Variants of a minibinder against Algoriphagus TonB

Target, the energy transducer TonB from Algoriphagus (possibly a single domain of it): MKNQSVSKLVFFLLVIFSWMSHPAEVKAQETVQKEVDEMPVPPGGMEGFTKYMIENLNYPTSAKEAKIEGMVMVTFVVKSDGSVDAVEILRGIGGGCDEEAVRVVKNSGKWTPGKKEGKAVAAQMTLPVQFKL

Starting design, a 93-residue minibinder: DEYNDDGIDDNAYPMAQDQALAEPFVAILDIADELGMEYVEKFFEIFENFYLDYERLREEGASKEEIRELKREFRRKLRELYRELKRERRRRQ

Computed backbone of the complex, before any changes:
Amino acid sequence: MKNQSVSKLVFFLLVIFSWMSHPAEVKAQETVQKEVDEMPVPPGGMEGFTKYMIENLNYPTSAKEAKIEGMVMVTFVVKSDGSVDAVEILRGIGGGCDEEAVRVVKNSGKWTPGKKEGKAVAAQMTLPVQFKL
Amino acid sequence: DEYNDDGIDDNAYPMAQDQALAEPFVAILDIADELGMEYVEKFFEIFENFYLDYERLREEGASKEEIRELKREFRRKLRELYRELKRERRRRQ
């Protein structure tokens, strides 16, 4: 097997969403905060999240065959209990990559929630997920 | 969809940061995708560096002012990349 593209540059995120994005609306449960004092942190911090993405992001075979490359932008909420919810594609590239990006975000584990005024709050996040051949 | 200058012009293009309806990241990334993977990688690097610096500042107990300055620098780098992307797209026309 050839080396996978190590440049799955995953990453991380982000946070800026609360400053550069639309007002988030939370329906019945928690209000998703537009700005927070402390951003949510993925399990294991940046280092752990990078390792998780390298080990778990799969390049779909159909995308490889079609030579589809690019970046999927996923938006999601880290709730006050650290769970990930409301995962949606903000921008996709097709070929199965969008669904794969959603899958890895949903399975990323329990995050440290964002905080505002010392309290854990729900915060919206945006994650760029790169698919590079 | 065509940008004609280096500013985001609310009247000339439906993407408008000032109107807050479009995601600025998507606008930058659409142009980067058009121009090539090296620009997509530059976009990632700006995010990666921001988050790494954020984690370091949080571990060090940084003040709210230090965090605000980091966020301003991140926004400035994104604006600089956006302008670079628009110039390069125009050059290739």

In the starting design, binder helix 1 lies against target strand residues M71, M73, L90, R91 and T126. Helix 2 runs from target K132 past P128 and M46 to the loop carrying E38 and M39, and helix 3 reaches target D37. All structures and effects described here are computed predictions, not measurements. Each variant is made from the best design so far and compared with it.

1. L52I and E55D. In helix 2, L52 rests on target M46, while E55 touches target G45 and M46 and hydrogen-bonds to the M46 backbone. The variant ranks about the same, and neither edit is kept. I52 has no stable contact, D55 only grazes M46, and the binder shifts, losing the salt bridge from its R58 to target E38. The contacts do not explain why these losses cost so little.

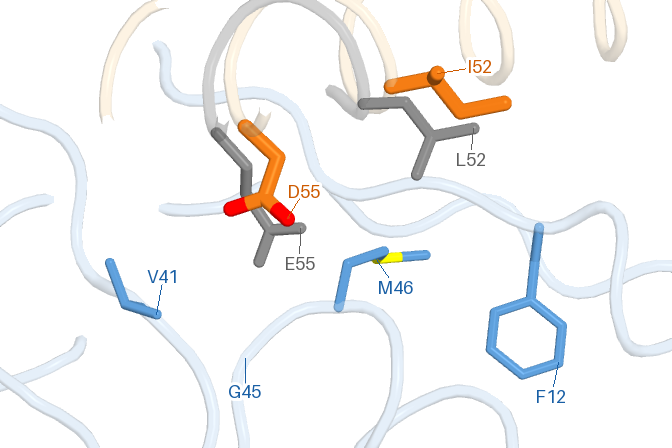
L52I and E55D beside target V41, G45 and M46, with old side chains in gray, new ones in orange and target residues in blue. The close-ups each come from a single predicted structure, whose polar contacts are dashed; the text counts only contacts that most of the models share.

2. F47G. F47, midway along helix 2, lies against target L13 and P128. The result is a predicted loss, so F47 stays. Glycine makes no lasting contact, and in the altered pose binder F25 leaves target T126 and binder F43 leaves target M73. Removing the ring probably empties part of a hydrophobic interface, and glycine may also loosen the helix.

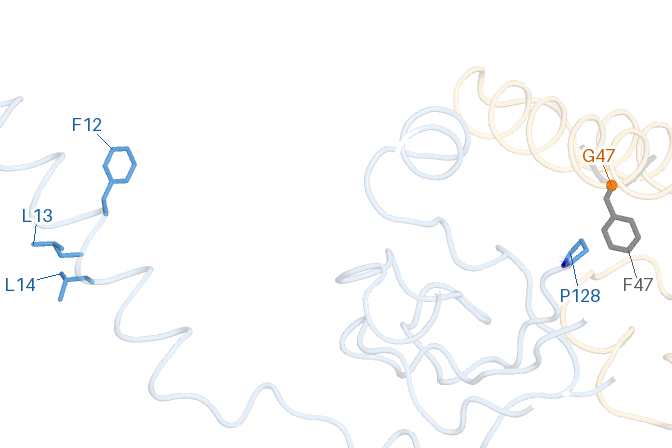
F47G with target F12, L13, L14 and P128.

3. K71L. Binder K71, in helix 3, only brushes target V36. Predicted affinity increases, and this variant becomes the best design so far. L71 has no consistent target contact, but the binder settles differently: its Y13 meets target V36, and its Q17 touches target K34 and hydrogen-bonds to that backbone, while its M37 leaves target K132. The benefit seems indirect, perhaps through a better fit to the target's K34–V36 stretch.

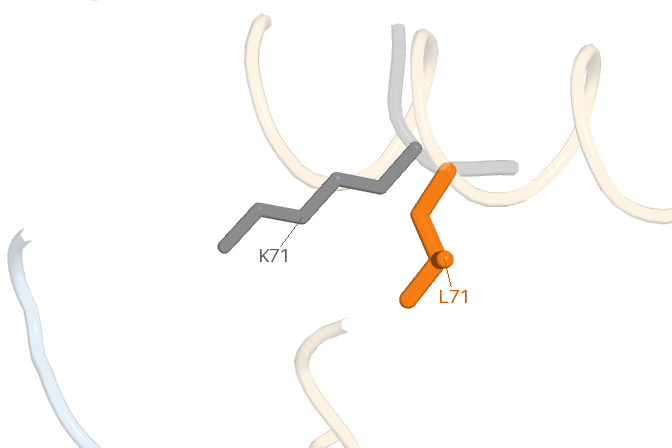
K71L, with the old binder superimposed on the new pose and no target residue near enough to draw.

4. F47W and Y54A. F47 now touches target M73, L127 and P128, and Y54, also in helix 2, lies on target M39 and hydrogen-bonds to its backbone. This variant is expected to be a weaker binder and is set aside. W47 contacts target T126 and P128, A54 hardly reaches M39, and a change of pose pulls binder Q17 off target Q33 and K34. Either the bulkier ring or the missing tyrosine could be responsible.

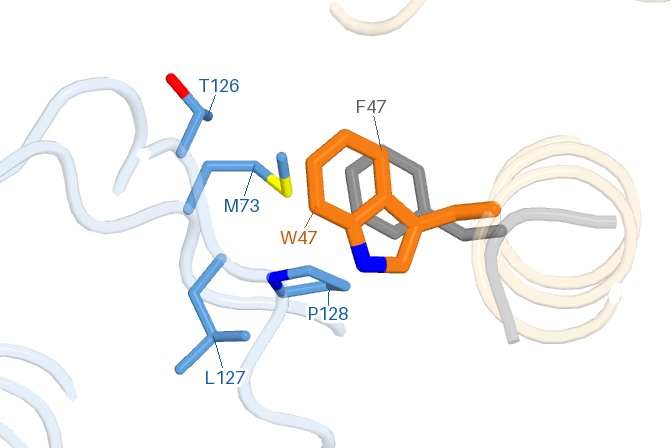
F47W among target M73, T126, L127 and P128.

5. D9Y and N11W. Both positions are in the binder's N-terminal loop, where D9 sits near the like charge of target E35 and N11 skims the same residue. The pair ranks worse and is dropped. Y9 finds target W19, while W11 has no settled partner. As the binder moves, its M37 trades target G70 for K132, its Y13 loses target V36, and its V26 loses target L90. These losses may outweigh any relief from charge repulsion.

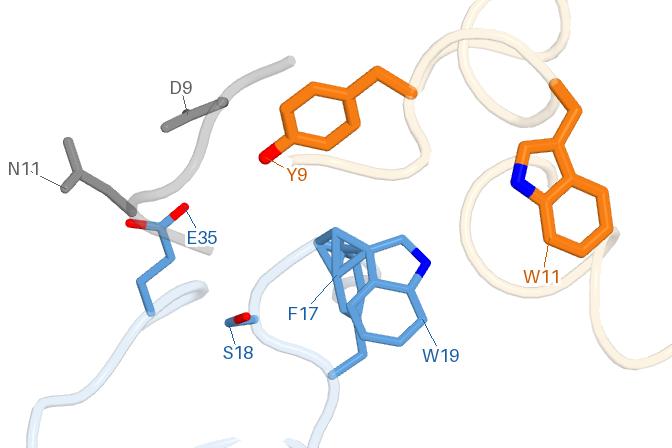
D9Y and N11W with target F17, S18, W19 and E35, the old binder overlaid on the new pose.

6. D6N. D6, in the same loop, has no regular contact with the target. Predicted affinity is essentially unchanged, and D6 is retained. N6 is equally unengaged, which suggests that this charge matters little. The pose does move, removing the hydrogen bond from binder Q17 to target Q33 and the contact of binder Y51 with target M125, at no evident cost.

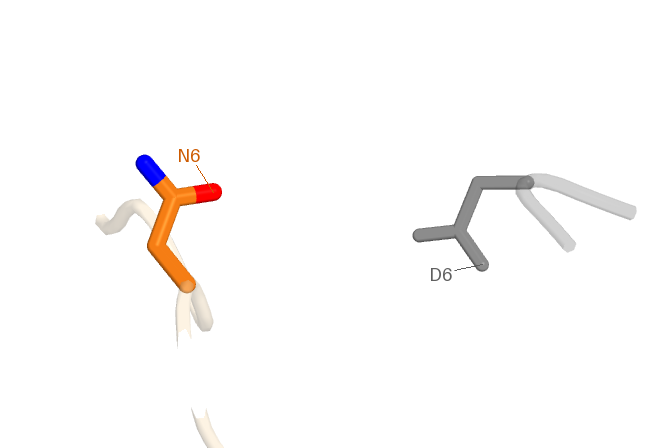
D6N, with the old binder aligned to the new pose and no target residue close enough to show.

7. Q19F and F43N. Binder Q19, in helix 1, has no stable partner at this stage, while F43 in helix 2 covers target M71 and M73. Predicted affinity decreases, and the edits are not carried forward. F19 reaches target M39, but N43 holds neither methionine, and the repositioned binder loses its Y13 contact with target V36 and its Q17 hydrogen bonds to target Q33 and K34. A small polar residue plausibly suits the methionines poorly, though Q19F may contribute too.

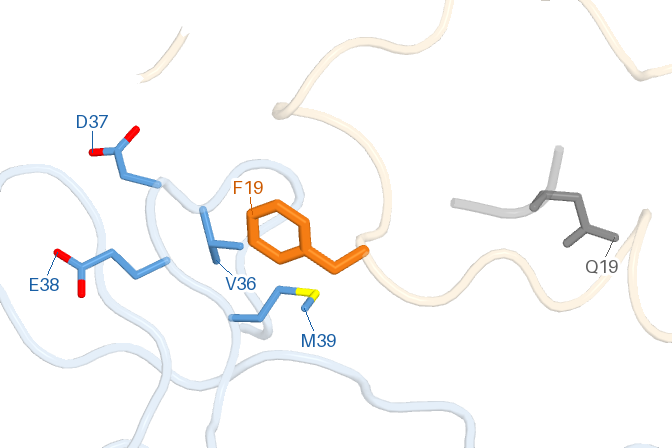
Q19F near target V36, D37, E38 and M39, the old binder overlaid on the new pose.

8. P14W and D33Y. P14, early in helix 1, lightly touches target M39, and D33, late in that helix, forms a salt bridge with target R91. The predicted loss is large, and both edits are discarded. The variant cannot be placed on the target with confidence, so its contacts are unknown. Losing the charge pair or replacing a compact proline with a large ring could each be the cause.

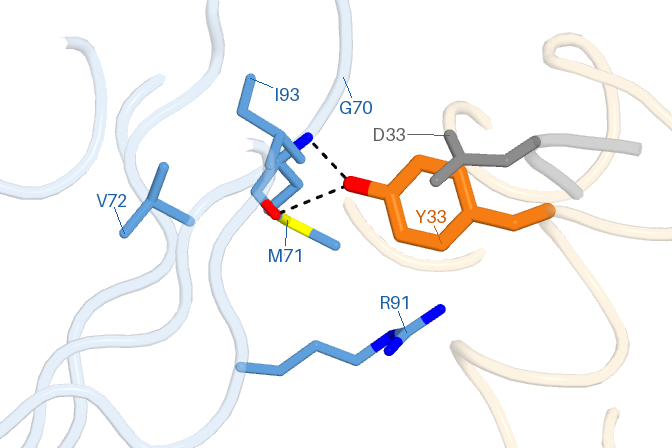
D33Y with target G70, M71, V72, R91 and I93.

9. M15G and D18F. In helix 1, M15 nestles among target V36, M39, P40 and M125, whereas D18 makes no persistent contact. Together the edits bring a large predicted gain and join K71L in the best design so far. The pose changes, and F18 now lies on M39 and M125. Binder G15 and A16 form backbone-to-backbone hydrogen bonds with target V36 and K34, respectively. Binder Y13 gains target E35 and binder P14 gains target D37, while binder Q17 releases target Q33 and K34. Glycine may let the backbones approach while phenylalanine takes over the methionine's hydrophobic role, but neither edit is tested alone.

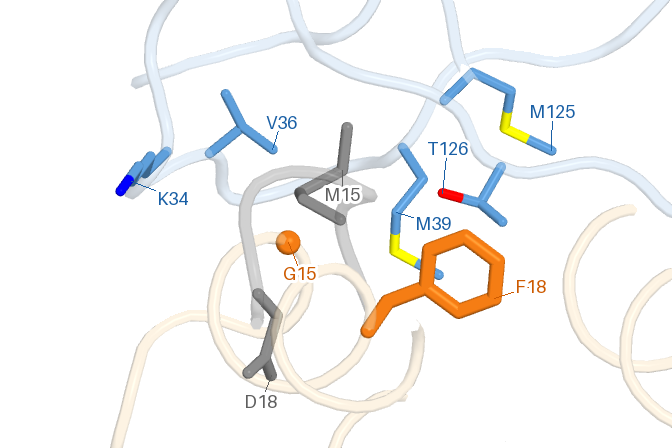
M15G and D18F with target K34, V36, M39 and M125, the old binder superimposed on the new pose.

10. K64R. K64, in helix 3, leans on target D37 and forms a salt bridge with it. The ranking hardly moves, so lysine remains. R64 preserves the salt bridge, suggesting that either positive side chain can serve beside this acidic loop.

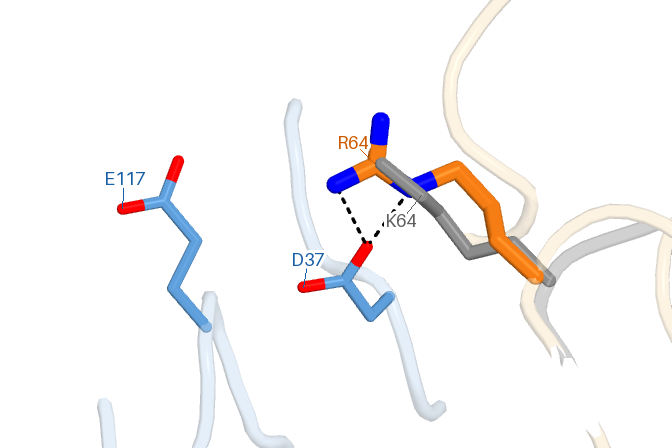
K64R with target D37 and E117.

11. M37W. Binder M37, early in helix 2, touches target E69, G70 and K132. There is no clear predicted gain or loss, and the edit is left out. W37 keeps those partners and adds target Q130, but binder E41 no longer lies against K132. The site appears to have room for a larger side chain without rewarding it.

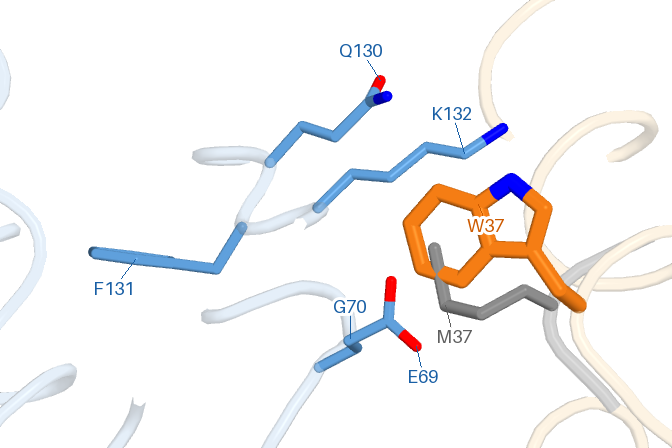
M37W beside target E69, G70, Q130 and K132.

12. Y13I and F47E. Binder loop residue Y13 stretches along target E35, V36 and D37, and F47 sits on target L127 and P128. The variant ranks far worse and is not adopted. I13 only grazes E35, and E47 contacts target L13 instead. In the shifted pose, binder M37 and F44 gain target Q130, but binder P14, A16 and F18 lose their links to target D37, K34 and M125, respectively. A charge probably fits the hydrophobic site of F47 badly, consistent with the predicted loss for F47G, although Y13I may share the blame.

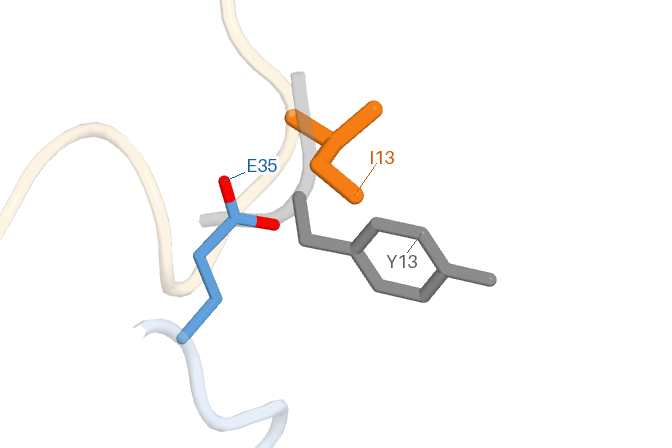
Y13I with target E35, the old binder aligned to the new pose.

13. L29R and R58Y. L29, in helix 1, contacts target M71, M73 and R91, with a hydrogen bond from its backbone to R91. R58, in helix 2, touches target E38 and V41, forms a salt bridge with E38, and hydrogen-bonds to the target backbone at M39 and P113, close to the like charge of target K115. Predicted affinity decreases sharply, and both original residues stay. No reliable pose emerges to explain this. Placing arginine beside R91 and the methionines could be disruptive, as could dismantling the polar network of R58.

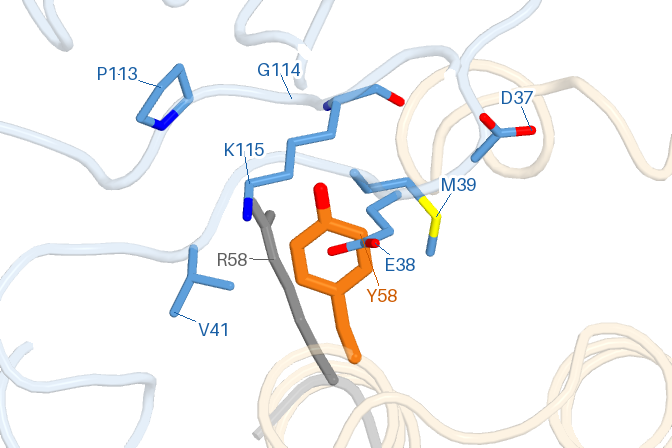
R58Y with target E38, M39, V41, P113 and K115, the variant overlaid on the earlier design's pose.

14. Q19H. In the current pose, binder Q19 rests against target Q124. With this single edit the design is expected to be a much weaker binder, so glutamine is kept. H19 still touches Q124 and adds target K34, while binder E55 loses target V41. These modest changes do not account for so large an effect.

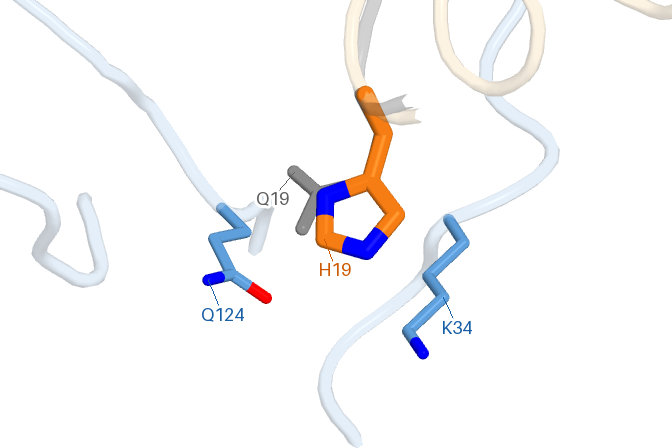
Q19H with target K34 and Q124.

15. Q19H and F44N. Q19 contacts target Q124, and F44, in helix 2, spans target M71 and P128. The combination gives a large predicted loss and is rejected. H19 stays on Q124, and N44 retains only M71. Binder A16 gains target E35, but binder P14, F18 and E48 come off target D37, M125 and M46, respectively. Since Q19H alone ranks far worse, the cost of F44N, if any, cannot be read from this variant.

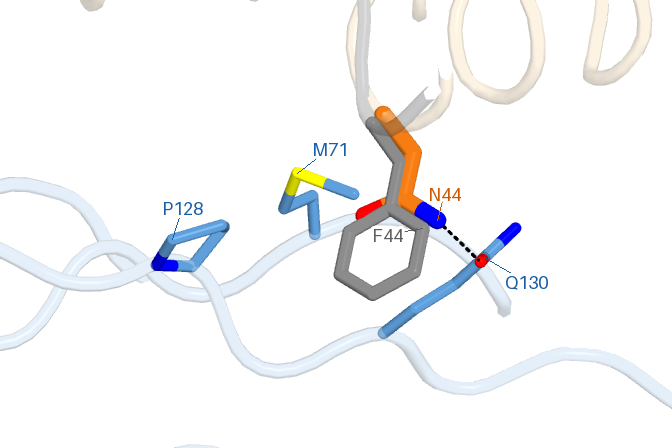
F44N with target M71, P128 and Q130.

16. L29V and Y51M. L29 lies on target M71, M73 and R91, its backbone hydrogen-bonded to R91. Y51, in helix 2, touches target M46 and M125 and hydrogen-bonds to the backbone of target P40. The variant ranks roughly level with the best design so far and does not replace it. V29 still touches M71 and R91, and M51 keeps M46 and M125, though the hydrogen bonds go. New packing of binder D33, M37 and F43 against target R91, Q130 and P128, respectively, may compensate. Hydrophobic character seems more important at these positions than exact shape.

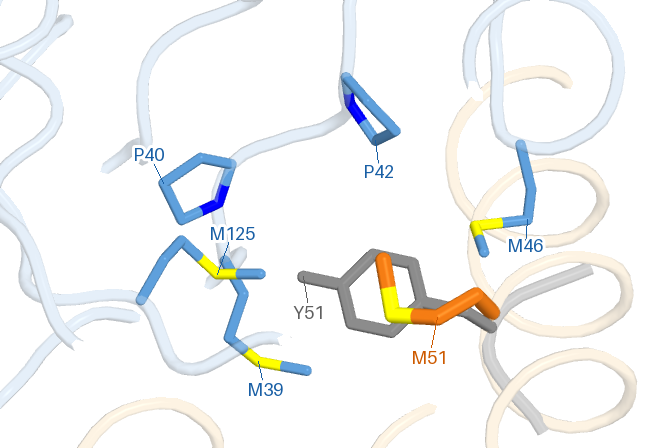
Y51M among target M39, P40, P42, M46 and M125.

17. F44L. The F44 ring sits against target M71 and P128. Predicted affinity stays about where it is, and F44 is retained. L44 holds both partners and also reaches target Q130, so an aliphatic side chain appears able to stand in for the aromatic one.

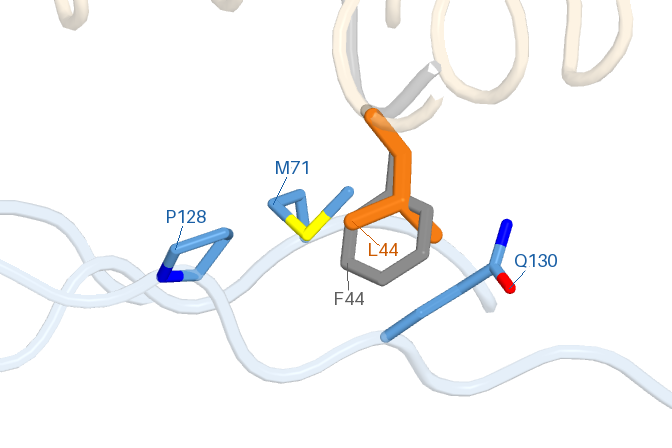
F44L beside target M71, P128 and Q130.

The best design overall is variant 9, which carries M15G, D18F and K71L. It ranks far better than the start, and its interface is predicted with confidence.

Final design: DEYNDDGIDDNAYPGAQFQALAEPFVAILDIADELGMEYVEKFFEIFENFYLDYERLREEGASKEEIRELLREFRRKLRELYRELKRERRRRQ

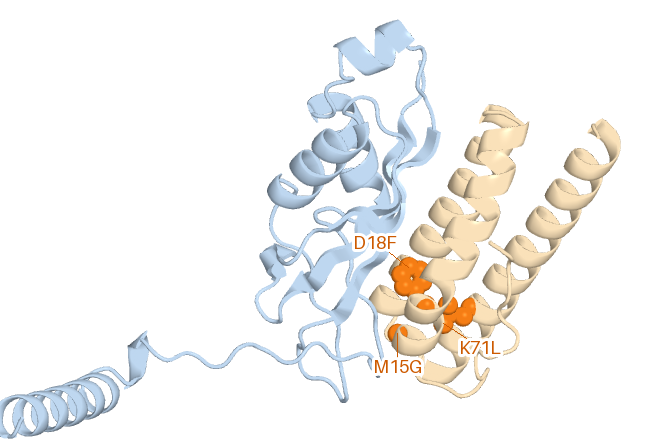
The whole final complex, with the target in pale blue, the binder in pale orange and side chains that differ from the start as orange spheres.

The predictions favor a binder that pairs its backbone with the target's K34–V36 stretch and covers the neighboring M39 and M125. Glycine at binder position 15 together with phenylalanine at 18 gives this arrangement, flanked by Y13 and Q19. Glutamine is strongly preferred to histidine at 19. Leucine ranks above lysine at 71, apparently through its effect on the pose.

Across the target's strands and methionines, the modelled interface rests on hydrophobic binder residues F25, V26, L29, V40, F44, F47 and Y51. Phenylalanine is the favored choice at 47, whereas leucine at 44, or valine at 29 with methionine at 51, does about as well as the original. Complementary charges border this surface: binder D30 and D33 face target R91, binder E41 faces target K132, and binder R58 and K64 face target E38 and D37, with arginine also acceptable at 64.

The clearest edits to avoid are F47G and Q19H, each a predicted loss alone. Paired edits argue, less firmly, against charged or polar residues at binder positions 29, 43 and 47, and against giving up Y13, D33, Y54 or R58. Extra bulk is no reliable route to higher predicted affinity, since no variant that introduces a tryptophan ranks better.